The target is Calmodulin-like protein 3.

Target sequence: MTDHLTDEQIAEFKEAFSLFDKDGDGTITTKELGTVMRSLGQNPTEAELQDMINEVDADGNGTIDFTEFLHMMARKMKDTDSEDEIREAFKVFDKDGNGFISVAELRHVMTNLGEKLTDEELNEMIKEADTDGDGQVNYEEFVKMMISK

Starting binder: SSRRARRRRKRRLIRRLWKIPTYLVIFALKLKRLEEALTKQKELREEIKRDINVVKFVIVVFELLLVETIKKAFN

Backbone model:
Amino acid sequence: MTDHLTDEQIAEFKEAFSLFDKDGDGTITTKELGTVMRSLGQNPTEAELQDMINEVDADGNGTIDFTEFLHMMARKMKDTDSEDEIREAFKVFDKDGNGFISVAELRHVMTNLGEKLTDEELNEMIKEADTDGDGQVNYEEFVKMMISK
Amino acid sequence: SSRRARRRRKRRLIRRLWKIPTYLVIFALKLKRLEEALTKQKELREEIKRDINVVKFVIVVFELLLVETIKKAFN
């Protein structure tokens, strides 16, 4: 079921689907998945690609349509939508465990995710989350960002 | 005005830049826990392998969204 996804989330996932579906035929194939994964610096085998497609492909035709894709995303978002999961994620951001995410900690997380942001870009992110203006993001502010629409 | 609408869109994209990395961390932690469980339980291996493949797909989706959202927010 996809009724727990917001319209904005559905639009975001449709955008992602379109980025996989290069030829616009309404499906994601192993070739298209492999192309995206390689652009992200990964090197999956053909067997790995087939296994990933097969687990989403409900009708067994070897490809993923948008409905199957959206159902998978909705299910996984619901399964991980708990305070415990968000709190564990915050601990990854807050490396020194002082209850705050600094610019340096945010830079470290983004770099580990493969993205190098400038100081200006990182400070824009901090400013958007930082309601008390101290230049850092505490857990309450982090949770507000996660639950904001 | 066009300027106000562009500022609102950028602020929404920056808020997504907090959400997407957070989901990437959540699913990375889940993947790690599943991989550890796989090494310990032979009879549950096939079920865990199937779930690993789905989580990997979800991670790829959020990695792609991260790249695109950075482009939109800062270009």
């Amino acid at each position: 079921m996809t009724d727990h996804l917001t319209d904005e989330q559905i639009a975001e996932f449709k955008e992602a689907f379109s980025l996989f579906d290069k030829d616009g035929d309404g499906t994601i194939t192993t070739k298209e998945l492999g192309t995206v994964m390689r652009s992200l610096g990964q090197n999956p085998t053909e067997a790995e690609l087939q296994d990933m497609i097969n687990e989403v492909d409900a009708d067994g035709n070897g490809t993923i349509d948008f409905t199957e894709f959206l159902h998978m995303m909705a299910r996984k978002m619901k399964d991980t939508d708990s305070e415990d999961e968000i709190r564990e994620a915050f601990k990854v951001f807050d490396k020194d465990g002082n209850g705050f995410i600094s610019v340096a900690e945010l830079r470290h997380v983004m770099t580990n995710l493969g993205e190098k942001l400038t100081d200006e870009e990182l400070n824009e992110m901090i400013k958007e989350a930082d309601t008390d203006g101290d230049g850092q993001v505490n857990y309450e502010e982090f949770v507000k960002m996660m639950i904001s629409k | 005005s066009s300027r106000r609408a562009r500022r609102r869109r950028k602020r929404r994209l920056i808020r997504r830049l907090w959400k997407i990395p957070t989901y990437l961390v959540i699913f990375a932690l889940k993947l790690k826990r599943l991989e550890e469980a796989l090494t310990k339980q032979k009879e549950l291996r096939e079920e865990i392998k199937r779930d690993i493949n789905v989580v990997k797909f979800v991670i790829v989706v959020f990695e792609l969204l991260l790249v695109e959202t950075i482009k939109k927010a800062f270009n």

All structures and binding effects described here are predicted by computation, not measured in a laboratory.

What does I26E+L65K+L66F, spanning both helices of the starting binder, do?

Result: Predicted binding is reduced. In the parent, the best design so far, I26 rests against target T80, E85 and A89, L65 against target F13 and A16, and L66 against target M110, L113 and E115. The candidate cannot be placed reliably. Burying new charges may be costly, but no mutation can be singled out.

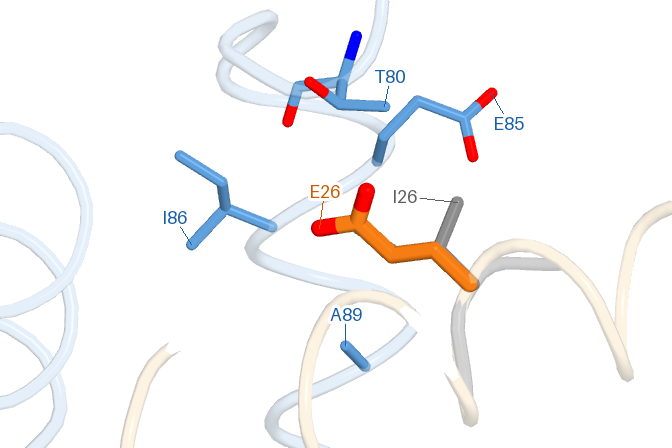
I26E is shown with the old side chain in gray, the new one in orange and target T80, E85, I86 and A89 in blue. Each close-up shows one of several predicted models, with close polar atoms joined by dashes; a bond that most other predictions lack is treated as absent in the text.

What happens with L66K alone, in helix 2?

Result: It is predicted to weaken binding. Lysine keeps none of leucine's contacts with target M110, L113 and E115, and the binder shifts, separating its Y23 from target M77 and its I26 from target T80. A charge probably suits this largely nonpolar patch poorly.

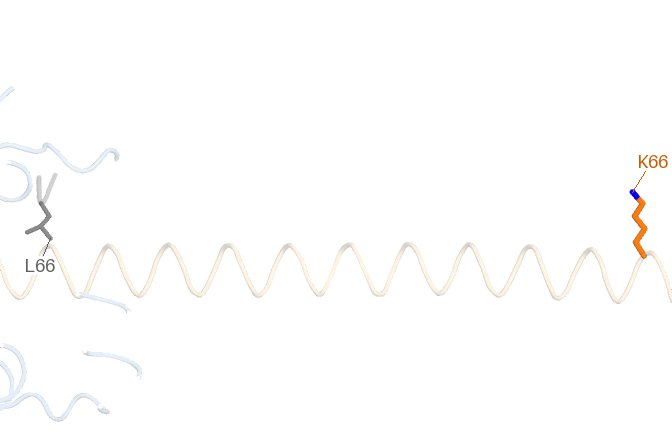
L66K is shown with the old binder overlaid on the new pose and no target residue near enough to draw.

How does L29E, in helix 1, fare?

Result: The candidate is less likely to bind, by the model. Leucine lies against target E88 and V92, whereas glutamate only grazes V92. Lost nonpolar contact and repulsion from E88 are both plausible causes.

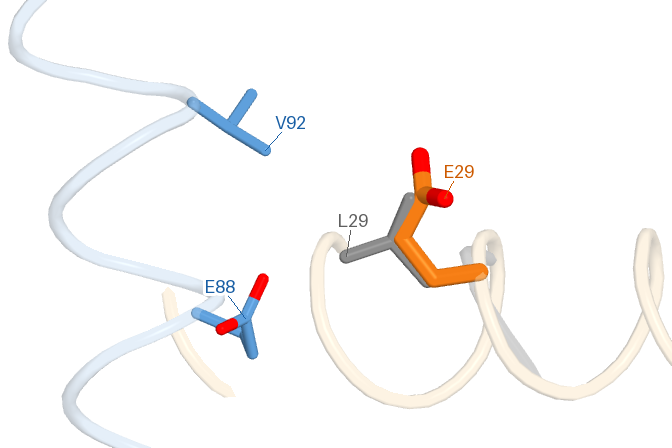
L29E is shown beside target E88 and V92.

What is the effect of V60M, in helix 2?

Result: Predicted binding is essentially unchanged, and the parent stays. Valine touches target F20 and M37, while the longer methionine reaches target L33, M37, L40 and M52. Losses elsewhere, including the hydrogen bond from binder E63 to target Q42, may offset the extra reach.

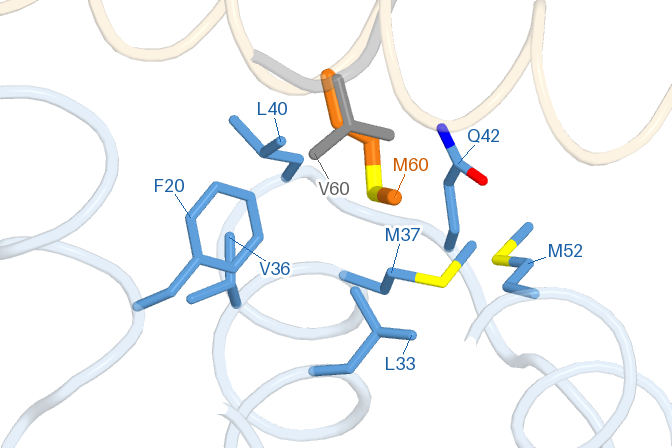
V60M is shown among target F20, L33, M37, L40 and M52.

What about F57M, in the same helix?

Result: The candidate is about as likely to bind, by the model, and is not kept. Phenylalanine sits among target M52, V56, I64, F69 and M72; methionine meets target L33, M52, I53 and M72. This pocket seems to accept either an aromatic ring or a flexible hydrophobic chain.

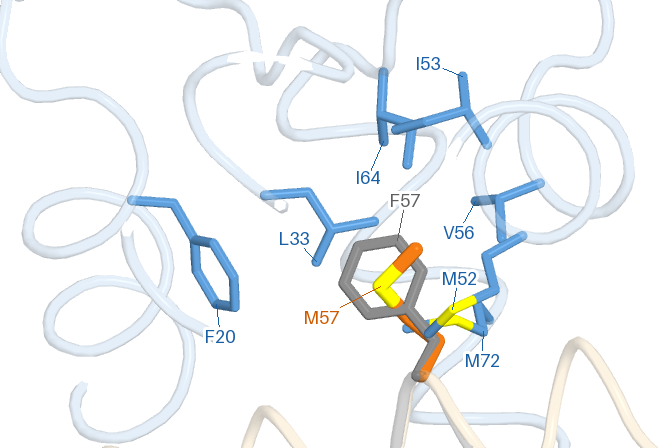
F57M is shown among target L33, M52, I53, V56, I64 and M72.

How does V61I, one turn further along, compare?

Result: Predicted binding is about the same, so valine stays. Both side chains contact target F20, F69 and M73, suggesting that the site has room for an extra carbon but gains little from it.

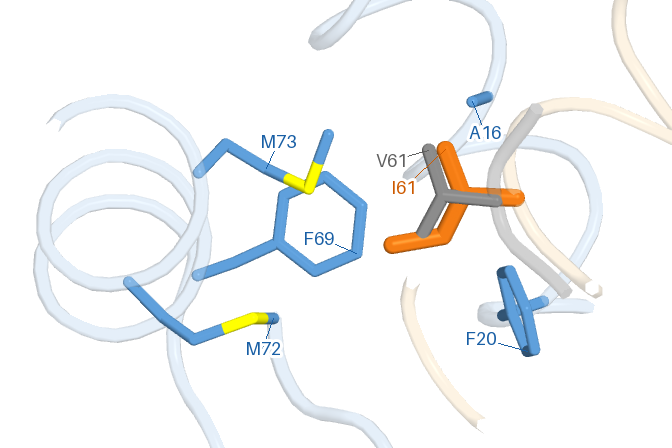
V61I is shown with target F20, F69 and M73.

What follows from I20L+P21A in helix 1, combined with L66I in helix 2?

Result: The combination is predicted to strengthen binding and becomes the parent. Binder position 20 has no lasting contact before or after. A21 keeps proline's contact with target M110 but not L113, and I66 gives up leucine's contacts with target M110, L113 and E115. Meanwhile, binder V25 gains target F93 and L113. Proline disrupts helical hydrogen bonding, so alanine may let helix 1 settle better, although its contribution is not isolated.

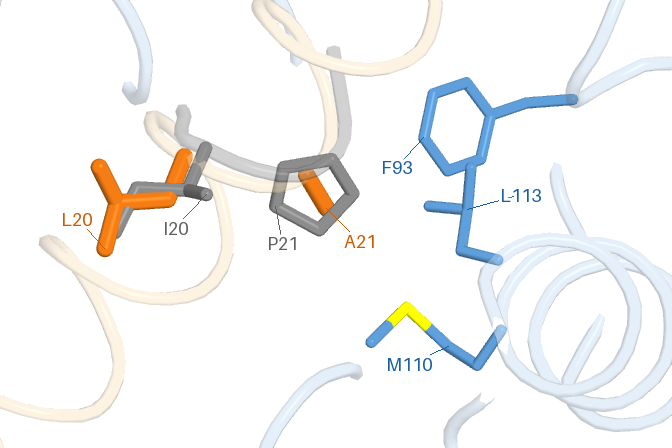
P21A and I20L are shown with target F93, M110 and L113.

What does L17W+W18V+K19H do to helix 1 of this parent?

Result: Predicted binding is greatly reduced, with no reliable placement of the binder. The parent's W18 fills a hydrophobic pocket that includes target F93, L106, M125, F142 and M145, and hydrogen bonds to the M125 backbone. Flanking it, L17 touches target M125, and K19 meets target M146 and the S148 backbone. Valine can supply neither tryptophan's bulk nor its side-chain hydrogen bond, a likely cause, though the neighboring mutations may contribute.

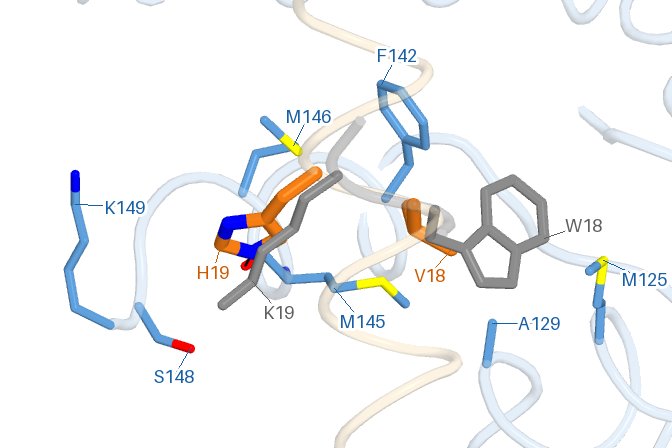
W18V and K19H are shown with target M125, F142, M145, M146 and S148.

How does K19M+I26N+R33N, along helix 1, turn out?

Result: It is predicted to impair binding. M19 loses the hydrogen bond to the target S148 backbone, and N33 loses the salt bridge to target E85. N26 trades packing against target T80, E85 and A89 for a hydrogen bond to the E85 backbone, apparently too little compensation.

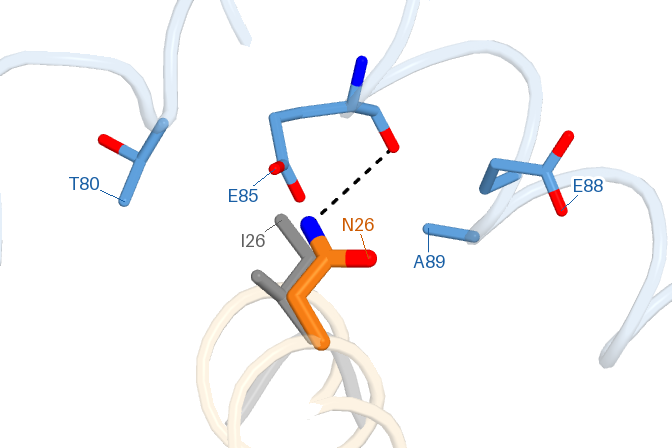
I26N is shown with target T80, E85, E88 and A89.

What happens with R11F+L17Y+I26L, also in helix 1?

Result: The candidate is far less likely to bind, by the model. In the parent, R11 touches target E128, L17 target M125, and I26 the target patch around T80 and E85. The new aromatic rings may fit poorly, but without a dependable model of the complex the cause remains open.

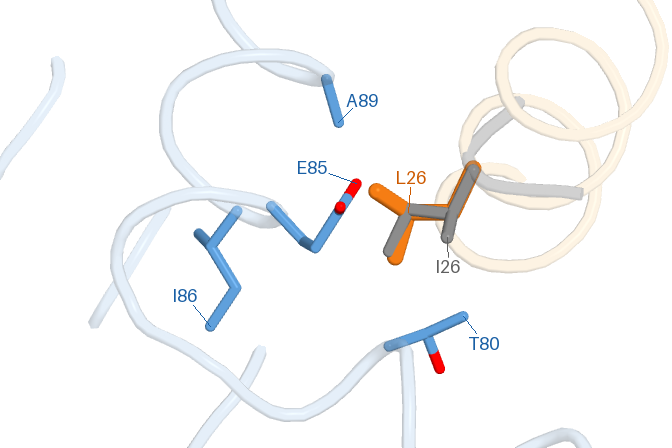
I26L is shown with target T80, E85, I86 and A89.

What does A5R+A21V+T22V bring to the same helix?

Result: Predicted binding is reduced. Binder position 5 makes no stable contact either way. V21 retains target M110, V22 retains target F142 and M146, and both add target F93. However, binder W18 loses target I101 and binder V25 loses target L113. The branched valines may crowd their neighbors or favor the helix less.

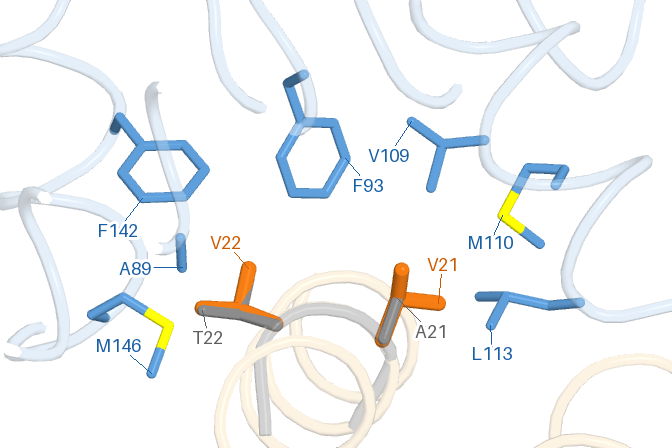
T22V and A21V are shown with target F93, M110, F142 and M146.

How does V25I+K49E+V60I, across both helices, fare?

Result: It is predicted to weaken binding. I25 keeps valine's target partners A89, V92, F93 and L113, and position 49 stays out of regular contact. I60 reaches target F20, M37 and L40, where this parent's valine has no consistent contact. Yet binder A21 loses target M110 and binder I26 loses target A89, perhaps because added bulk disturbs the fit of helix 1.

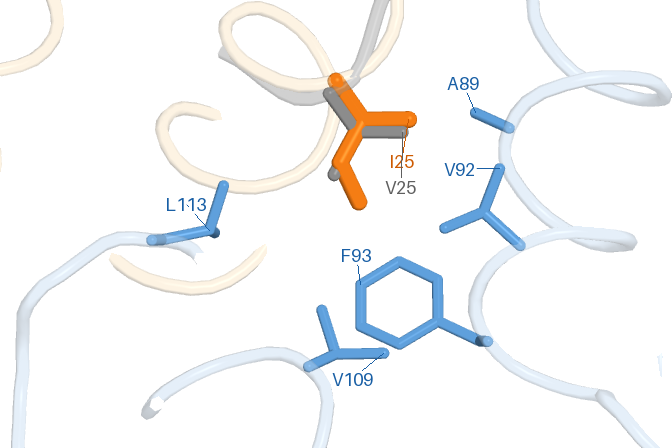
V25I is shown among target A89, V92, F93, V109 and L113.

What is the effect of K10S+R11E+L17R, early in helix 1?

Result: It is predicted to impair binding severely. S10 loses the salt bridge to target E124, and E11 puts a negative charge beside target E128. R17 brings a charge among target M110, L117 and M125, where leucine touched M125. The binder shifts, and its R16 loses the salt bridge to target E12. Each mutation plausibly contributes.

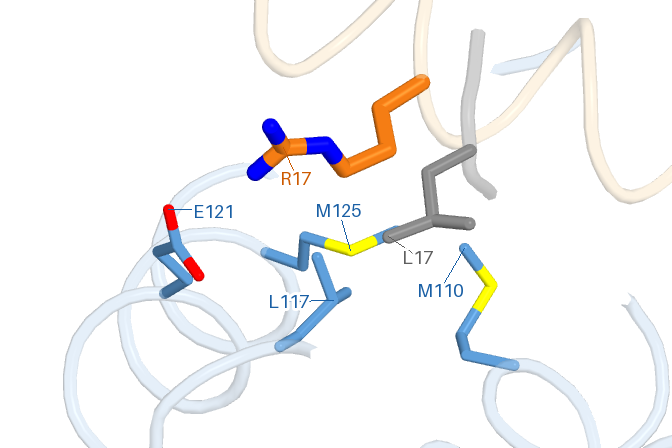
L17R is shown with target M110, L117, E121 and M125.

What about L29N alone, further along helix 1?

Result: Predicted binding is reduced. Leucine's close fit against target E88 and V92 gives way to glancing contacts with these and target A89. Since neutral asparagine and charged glutamate both fall short here, lost hydrophobic packing is a likelier shared explanation than repulsion.

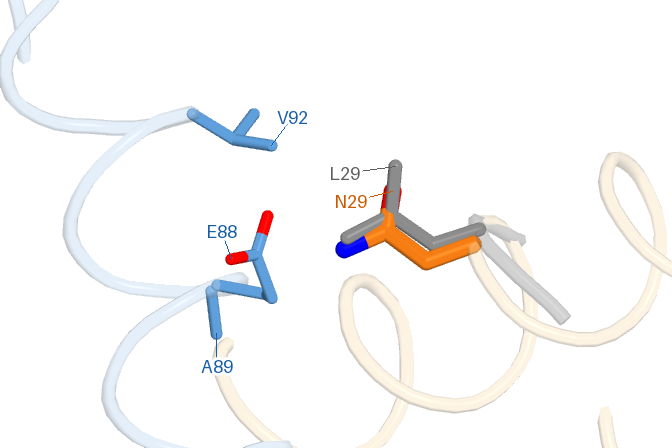
L29N is shown beside target E88, A89 and V92.

What does N53R, in helix 2, do?

Result: Predicted binding is improved, and this candidate becomes the parent. In the preceding parent, N53 has no persistent contact, whereas arginine lies against target D51 and E55 and forms salt bridges with both. Its length and positive charge appear well matched to this acidic patch.

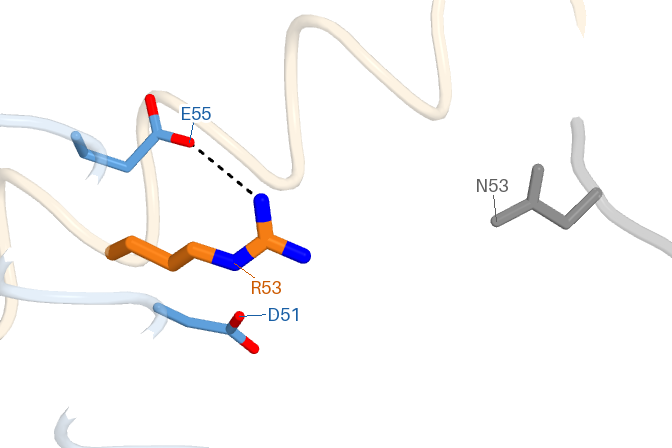
N53R is shown with target D51 and E55, the old binder overlaid on the new pose.

How does L20R+R50M+V58L, involving both helices, turn out?

Result: It is predicted to weaken binding sharply. L20 only brushes target E12, while R20 meets target E15 and L19 and forms a salt bridge with target E115. But the binder moves, position 50 loses target E55, and position 58 loses target M72, M73 and K76. The new contacts seem to come at the expense of the seating of helix 2.

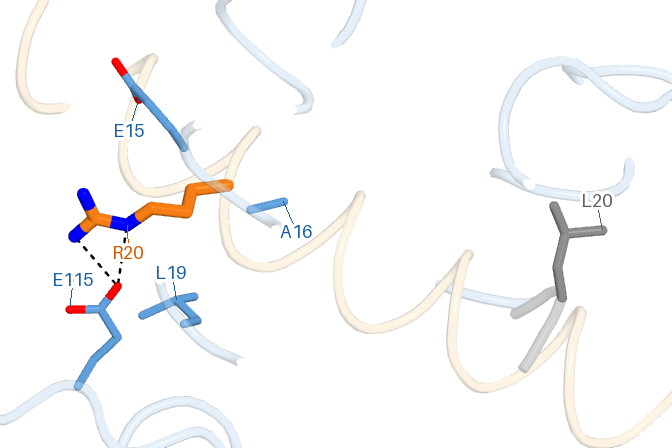
L20R is shown with target E15, A16, L19 and E115, the old binder overlaid on the new pose.

Which design is best overall?

It carries I20L+P21A+N53R+L66I, and its predicted binding is much improved over the start, with a confidently modelled interface.

Final binder: SSRRARRRRKRRLIRRLWKLATYLVIFALKLKRLEEALTKQKELREEIKRDIRVVKFVIVVFELLIVETIKKAFN

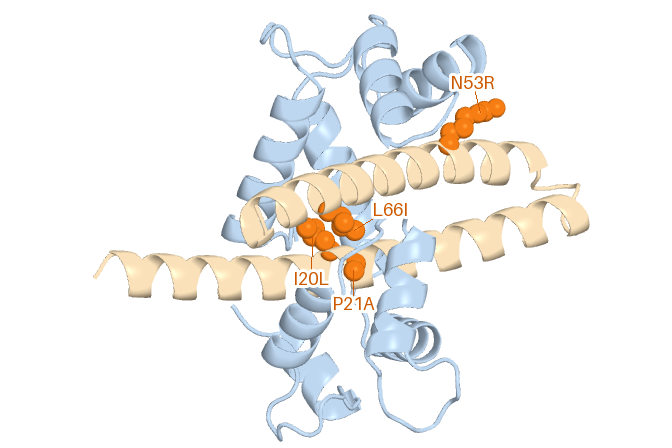
The final complex is shown with the target in pale blue, the binder in pale orange and the mutated side chains as orange spheres.

What does this target want from a binder?

The predictions favor two helices with hydrophobic faces bordered by mostly positive charges. On binder helix 1, they favor a large aromatic anchor at W18, small residues at 21 and 22, and nonpolar side chains at 17, 25, 26 and 29, with the clearest evidence for leucine at 29. On helix 2, hydrophobic F57, V58, V60, V61, F62, L64 and L65 carry the modelled interface; methionine at 57 or 60 and isoleucine at 61 are tolerated without gain.

Around this core, binder K10, R15, R16, R33 and R53 pair with target acids, and arginine at 53 is the one improvement traced to a single mutation. The predictions argue against polar residues at binder position 29 and lysine at 66. Less directly, the combined mutations warn against shrinking W18, putting charges on the hydrophobic faces, removing or reversing the bordering positive charges, and adding bulk around binder positions 21 and 25.